Side-chain substitutions in a minibinder against an archaeal peroxiredoxin

A proline at the start of a helix marks the binding site on this target, a thioredoxin-dependent peroxiredoxin from Archaea, an enzyme that reduces peroxides. The binder is a helical protein of 94 residues. All structures and outcomes here are computed predictions, and none has been checked by experiment.

Target sequence: MGDGASIGVGSPAPDFTAESTQGRIRLSNYKGKSVVLYFYVKDMTPGCTVQSIGIKDSMERIRALGAEVIGISSDDLESHKRFAAKYGLNFPLVSDADNSISKAYGVFNEEKGRARRVTFIIDRDGVIRHIMNRVDVKSHADDVIDMLKKLQ

Starting binder: GKKDLKAAAVLMDEIMKLLDYGIKKAKTLSPDEKEKLVDAIYDLSVKYLVAAGKSKAFADKEKKFMAKMADFEKIDLPEDMIKNLDELKKILQQ

Backbone model:
């Protein structure tokens, strides 16, 4: 059965409630702040680690722009906790173990059984304002900050 | 971007020393010692990539790093370790 809805700029961000390294979170509770929601492939892999450290180092700047960050992969919560502890990641990592969130966002890779590396910028009303389908992990945090500034 | 070129330089020097050590000691390292060495090189390399960002200040050292990494991958490493090191090399070349 085909779902008629599509996810794009201007669409409401699909809501979710999920376990994270910082407890149970619900996306709709972030209304009033922008959200940088980044999907990554797998904990502890080189690209995902560079990306996540870059975000960690930039969190003060991101929050100063009125935004919070959520990272998502299909790894279980224990894996996320090890990843966050090893690299001092200071934002929640959501466990999408059943891939329901990545499927709702249209970023699930059926061949790999994991999400593609895609970043959504969601505004304070819960609306998707930007989608980064081509992420350069070395500049990802700067690219996010640049986009947040443009969307002000 | 947040770049820390002083930290990047220190990290690159440490990575090069570990690569040289692994190449020199390849025949005497146990599998566990090789794993610890690969883990150390991996951790320092991701920190280097963050610290250097897109800077070209280390282009010459990065070429030497790539050459040493190719030699290091020949020291009888498991495929999964080689795969992770190859992913690091891809990011460096971006």

In the starting model, the binder's second helix lies against target Pro46, Thr49, Val50 and Ile53. Its fourth helix meets Pro46 too, and reaches the target loop bearing Val137 and Lys138. Each candidate is made from, and compared with, the best design so far.

Changing binder Leu88 to Gln is predicted to destabilize the complex. Both side chains rest against target Pro46, but a polar amide probably suits the nonpolar ring less well than leucine does. A new backbone hydrogen bond between binder Gly1 and target Gly54 does not offset the change, and Leu88 stays.

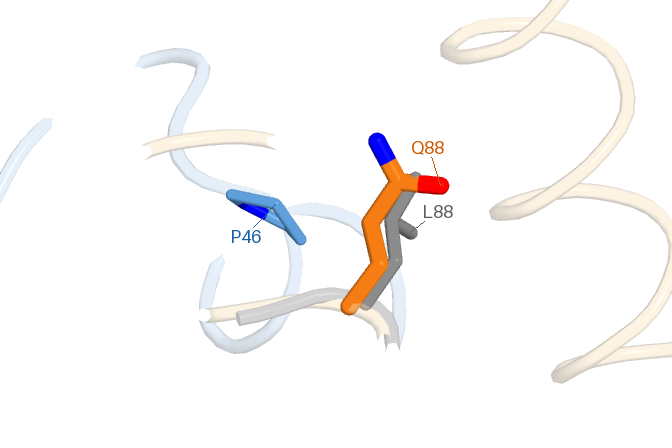
Binder Leu88 to Gln beside target Pro46, with the old side chain in gray, the new one in orange and the target in blue. Here and below, any dashes link polar atoms that lie close in one sampled model; some don't hold up in repeat predictions, and the text doesn't count them.

Binder Glu87 to Arg leaves predicted stability about the same. Either residue touches target Pro46, which suggests that the carbon stem matters more here than the charge at its tip. Binder Ile91 loses contact with target Val137, and the substitution is not kept.

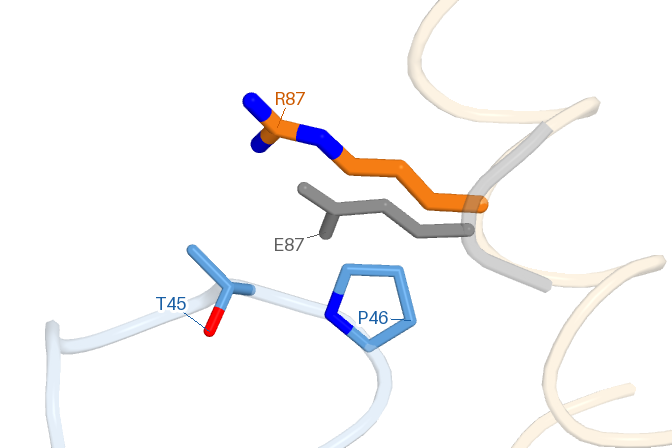
Binder Glu87 to Arg, with target Thr45 and Pro46.

Together, binder Tyr42 to Phe and Val46 to Gln are predicted to destabilize the complex. Tyr42 touches target Pro46 and hydrogen-bonds to Thr49 and the backbone of Met44 and Thr45, whereas Phe42 makes no lasting contact. Gln46 keeps the valine's contacts with target Thr49 and Val50, reaches Pro46 and hydrogen-bonds to Tyr87. This candidate alone cannot show which substitution is responsible, and it is set aside.

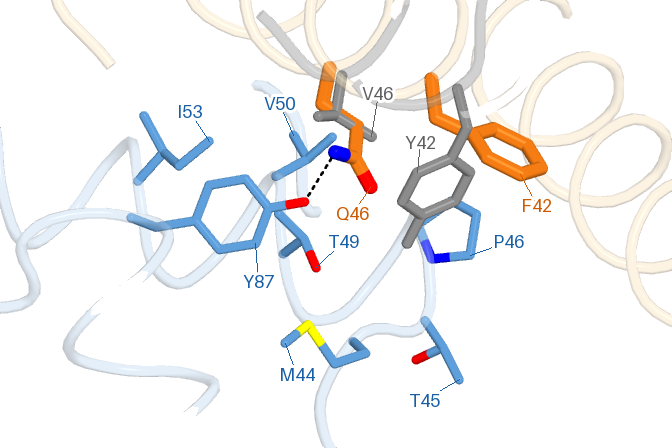
Binder Tyr42 to Phe and Val46 to Gln, with target Met44, Thr45, Pro46, Thr49, Val50, Ile53 and Tyr87.

On its own, binder Tyr42 to Phe is predicted to stabilize the complex, and it gives the best design so far. The hydroxyl's hydrogen bonds disappear, but the ring stays against target Pro46. Binder Val46 gains contact with target Ile53, and binder Asn84 with Pro46. The plainer ring may let the helices settle more closely. The comparison also points to Gln46 as the liability in the preceding pair.

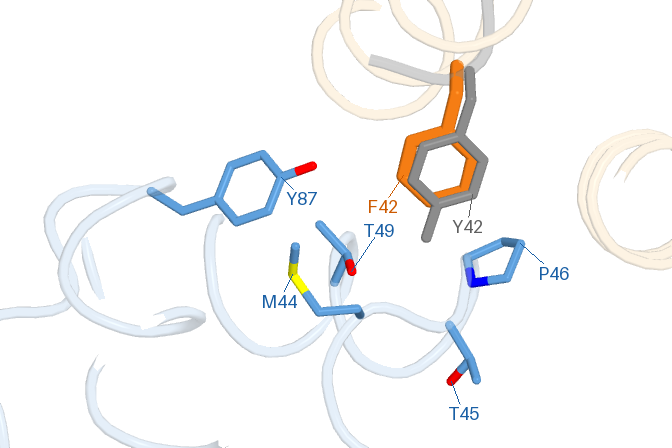
Binder Tyr42 to Phe, with target Met44, Thr45, Pro46, Thr49 and Tyr87.

Binder Val46 to Gly is predicted to destabilize the complex severely. Valine fits against target Thr49, Val50 and Ile53, while glycine only grazes Val50, and the salt bridge from binder Lys54 to target Asp136 is also lost. Glycine probably leaves a cavity and loosens the helix. Taken with the glutamine result, this suggests a need for compact, nonpolar bulk, and Val46 is retained.

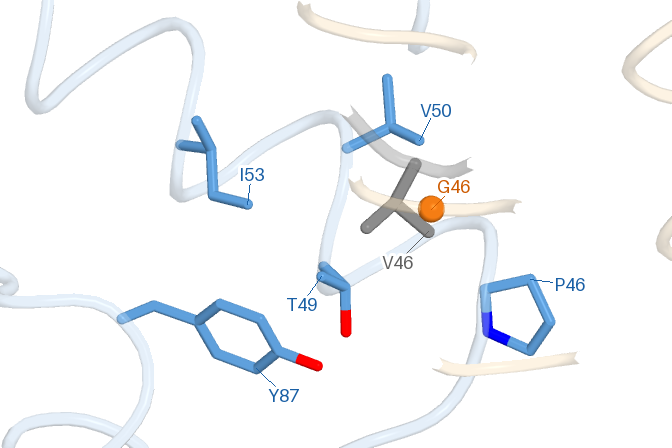
Binder Val46 to Gly, with target Pro46, Thr49, Val50, Ile53 and Tyr87.

The pairing of binder Leu44 to Lys with Leu92 to Val is predicted to stabilize the complex, and both are carried forward. Position 44 has no persistent target contact before or after, and position 92 only brushes target Lys138 in either form. Binder Phe42 gains contact with target Thr45, but the substituted residues' own contacts do not explain the improvement, and neither can be credited alone.

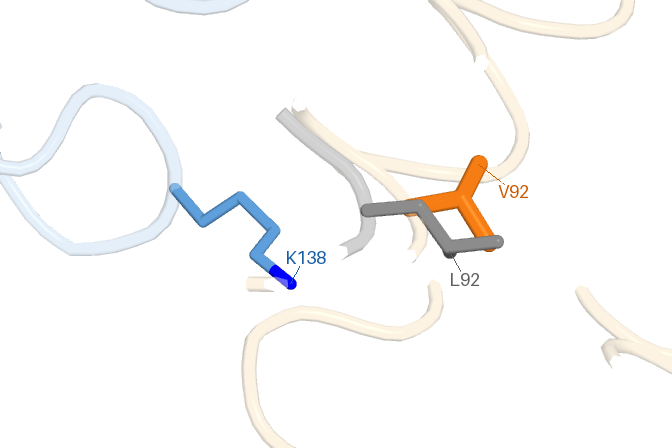
Binder Leu92 to Val, with target Lys138.

With binder Ala57 to Lys, predicted stability is essentially unchanged. Neither residue at this loop position engages the target, so the added charge has no evident partner there. A hydrogen bond that binder Glu87 makes to the backbone of target Gly47 in the best design so far is lost. Ala57 stays.

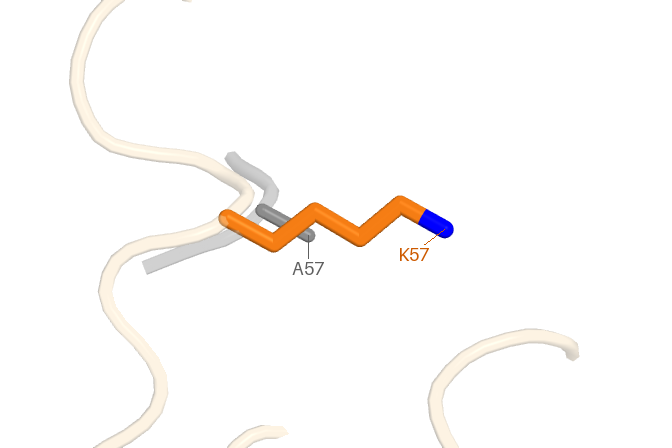
Binder Ala57 to Lys, with no target residue close enough to be drawn.

Binder Asp43 to Ala combined with Leu49 to Ile also makes little predicted difference. Alanine gives up the aspartate's salt bridge to target Lys86 and its hydrogen bond to Tyr87, while Ile49 keeps the contact with target Val50 and adds Lys138. Elsewhere, binder Val46 reaches target Tyr87 and binder Val92 forms a backbone hydrogen bond to Lys138, though the bond from binder Glu87 to target Gly47 goes. Gains may balance losses, or the Asp43 bonds may contribute little. Neither substitution is kept.

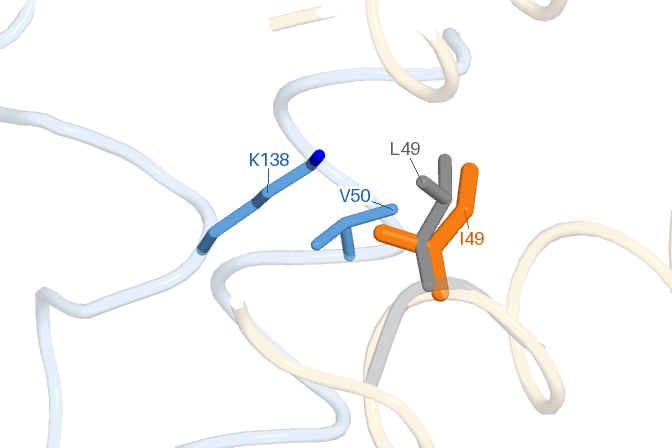
Binder Leu49 to Ile, with target Val50 and Lys138.

A candidate carrying binder Lys47 to His and Asn84 to Asp is predicted to stabilize the complex, becoming the best design so far. The lysine scarcely reaches target Ile53, whereas histidine lies against both Ile53 and Tyr87, a surface that plausibly suits a flat ring. Asp84 sits against target Pro46, which Asn84 now only skims. Binder Asp43 loses its close packing with Tyr87 but keeps the hydrogen bond. Either substitution, or both, could account for the gain.

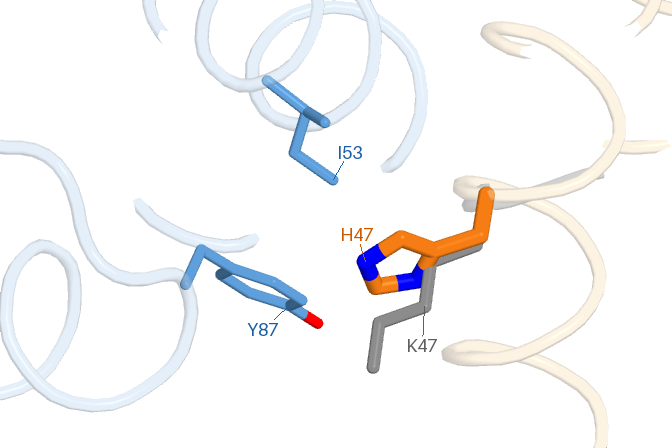
Binder Lys47 to His, with target Ile53 and Tyr87.

Replacing binder Gly1 to give Gly1 to Asn has no clear effect on predicted stability. The glycine's backbone hydrogen bond to target Asp142 disappears, and asparagine finds no regular partner. A bond at a presumably mobile chain end may be worth little. Gly1 remains.

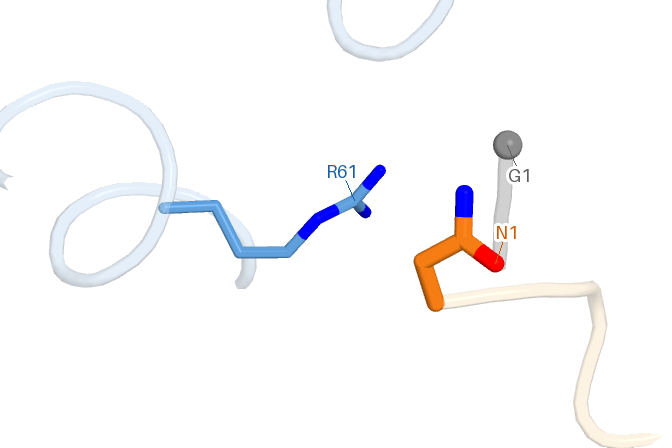
Binder Gly1 to Asn near target Arg61, with the old binder laid onto the new pose.

Reverting binder Phe42 to Tyr and His47 to Lys is predicted to destabilize the complex. Phe42 by now touches target Thr45, Pro46 and Thr49. Tyrosine keeps the Pro46 contact and restores its original hydrogen bonds, while Lys47 loses the histidine's contacts with target Ile53 and Tyr87. The result agrees with the earlier preference for phenylalanine, though it does not isolate the histidine's share. Phe42 and His47 both stay.

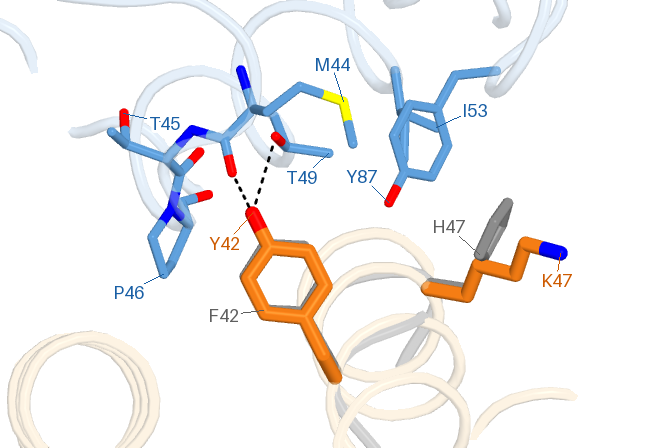
Binder Phe42 to Tyr and His47 to Lys, with target Met44, Thr45, Pro46, Thr49, Ile53 and Tyr87.

Predicted stability holds about level for binder Lys2 to Arg with Val92 to Ser. Position 2 makes only glancing contact with target Arg61 and Asp142 in either form, as does position 92 with Lys138. Both lie at the rim, which probably explains the tolerance, and the pair is not adopted.

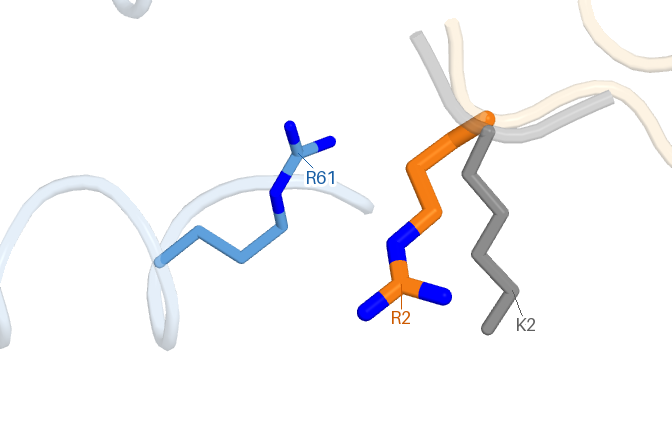
Binder Lys2 to Arg, with target Arg61.

Binder Val50 to Leu alongside Lys54 to Ile is predicted to destabilize the complex. Leucine meets target Val50 and Ile53, as valine does. Isoleucine cannot form the lysine's salt bridge to target Asp136 and only skirts that residue and Ser139. Binder Asp43 also loses its salt bridge to target Lys86, and binder Val46 and His47 lose contact with Ile53. The larger leucine may lift the helix, or the missing charge may release it. Both changes are dropped.

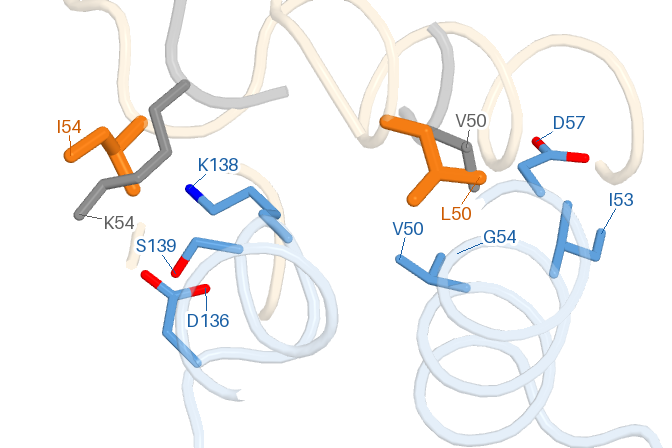
Binder Val50 to Leu and Lys54 to Ile, with target Val50, Ile53, Asp136 and Ser139 among the residues drawn.

For binder Lys54 to Arg with Leu88 to Phe, the prediction is little changed. Arginine stays against target Ser139 and exchanges the Asp136 salt bridge for bridges to Asp143 and Asp146, so this acidic patch appears to accept either positive residue. Phe88, like leucine, offers target Pro46 a nonpolar face. The best design so far stands.

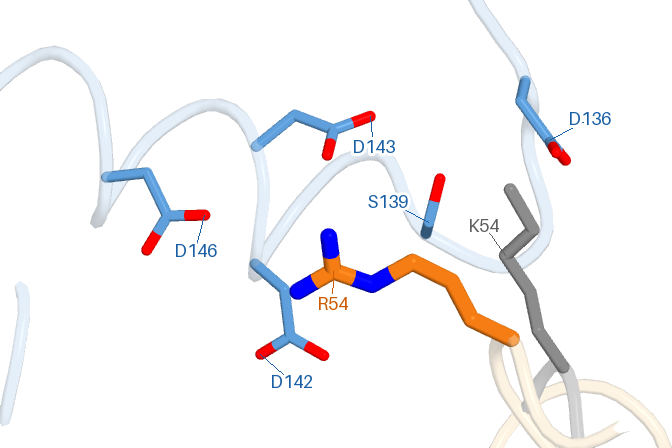
Binder Lys54 to Arg, with target Asp136, Ser139, Asp142, Asp143 and Asp146.

Introducing binder Gly53 to Arg and Ile91 to Gln is predicted to destabilize the complex markedly. Gly53 only brushes target Lys138, and arginine forms a salt bridge to Asp142. Gln91 keeps the backbone hydrogen bond to Lys138 and touches target Pro46 and Gly47, but loses the isoleucine's packing against Val137 and Lys138. Binder Asp84 also parts from Pro46, and binder Glu87 loses its bond to Gly47. Lost nonpolar contact is a plausible cause, although replacing a loop glycine could also strain the binder. Neither change is kept.

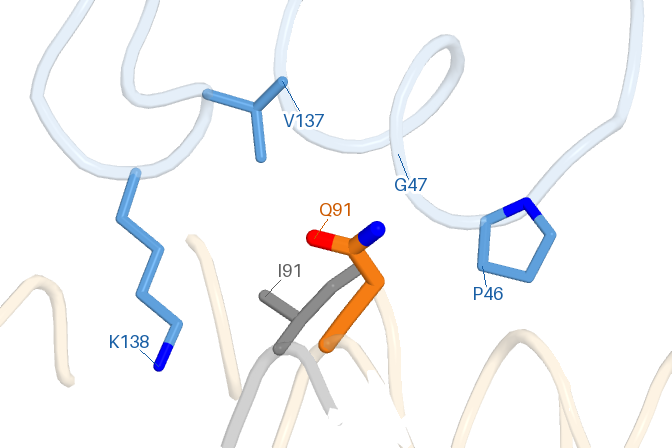
Binder Ile91 to Gln, with target Pro46, Gly47, Val137 and Lys138.

The best design overall carries Tyr42 to Phe, Leu44 to Lys, Lys47 to His, Asn84 to Asp and Leu92 to Val. It is predicted to form a far more stable complex than the starting binder, and its interface is modelled with confidence.

Final binder: GKKDLKAAAVLMDEIMKLLDYGIKKAKTLSPDEKEKLVDAIFDKSVHYLVAAGKSKAFADKEKKFMAKMADFEKIDLPEDMIKDLDELKKIVQQ

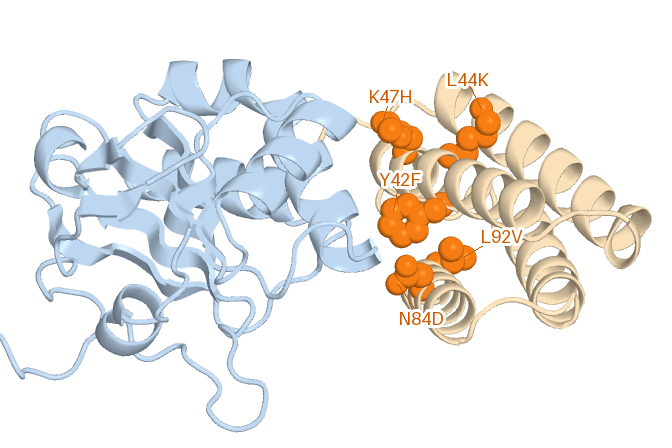
The whole final complex, with the target in pale blue, the binder in pale orange and the side chains that differ from the start as orange spheres.

The predictions favor a binder that covers target Pro46 and the neighboring Thr49, Val50 and Ile53 with nonpolar side chains. The clearest preferences are at binder position 42, where phenylalanine outperforms tyrosine despite forgoing hydrogen bonds, at 46, which suits valine, and at 88, which suits leucine and appears to accept phenylalanine. Paired substitutions give less certain support for binder His47 against target Ile53 and Tyr87, Asp84 beside Pro46, a compact valine at 50, Ile91 against the Val137 and Lys138 loop, and a positive charge at 54 facing the target's aspartates. Binder positions 1, 2, 57, 87 and 92 tolerate the changes tried. The models argue against glycine at binder position 46, glutamine at 46, 88 and probably 91, and more generally against trading nonpolar contact at the center of the site for extra polar bonds.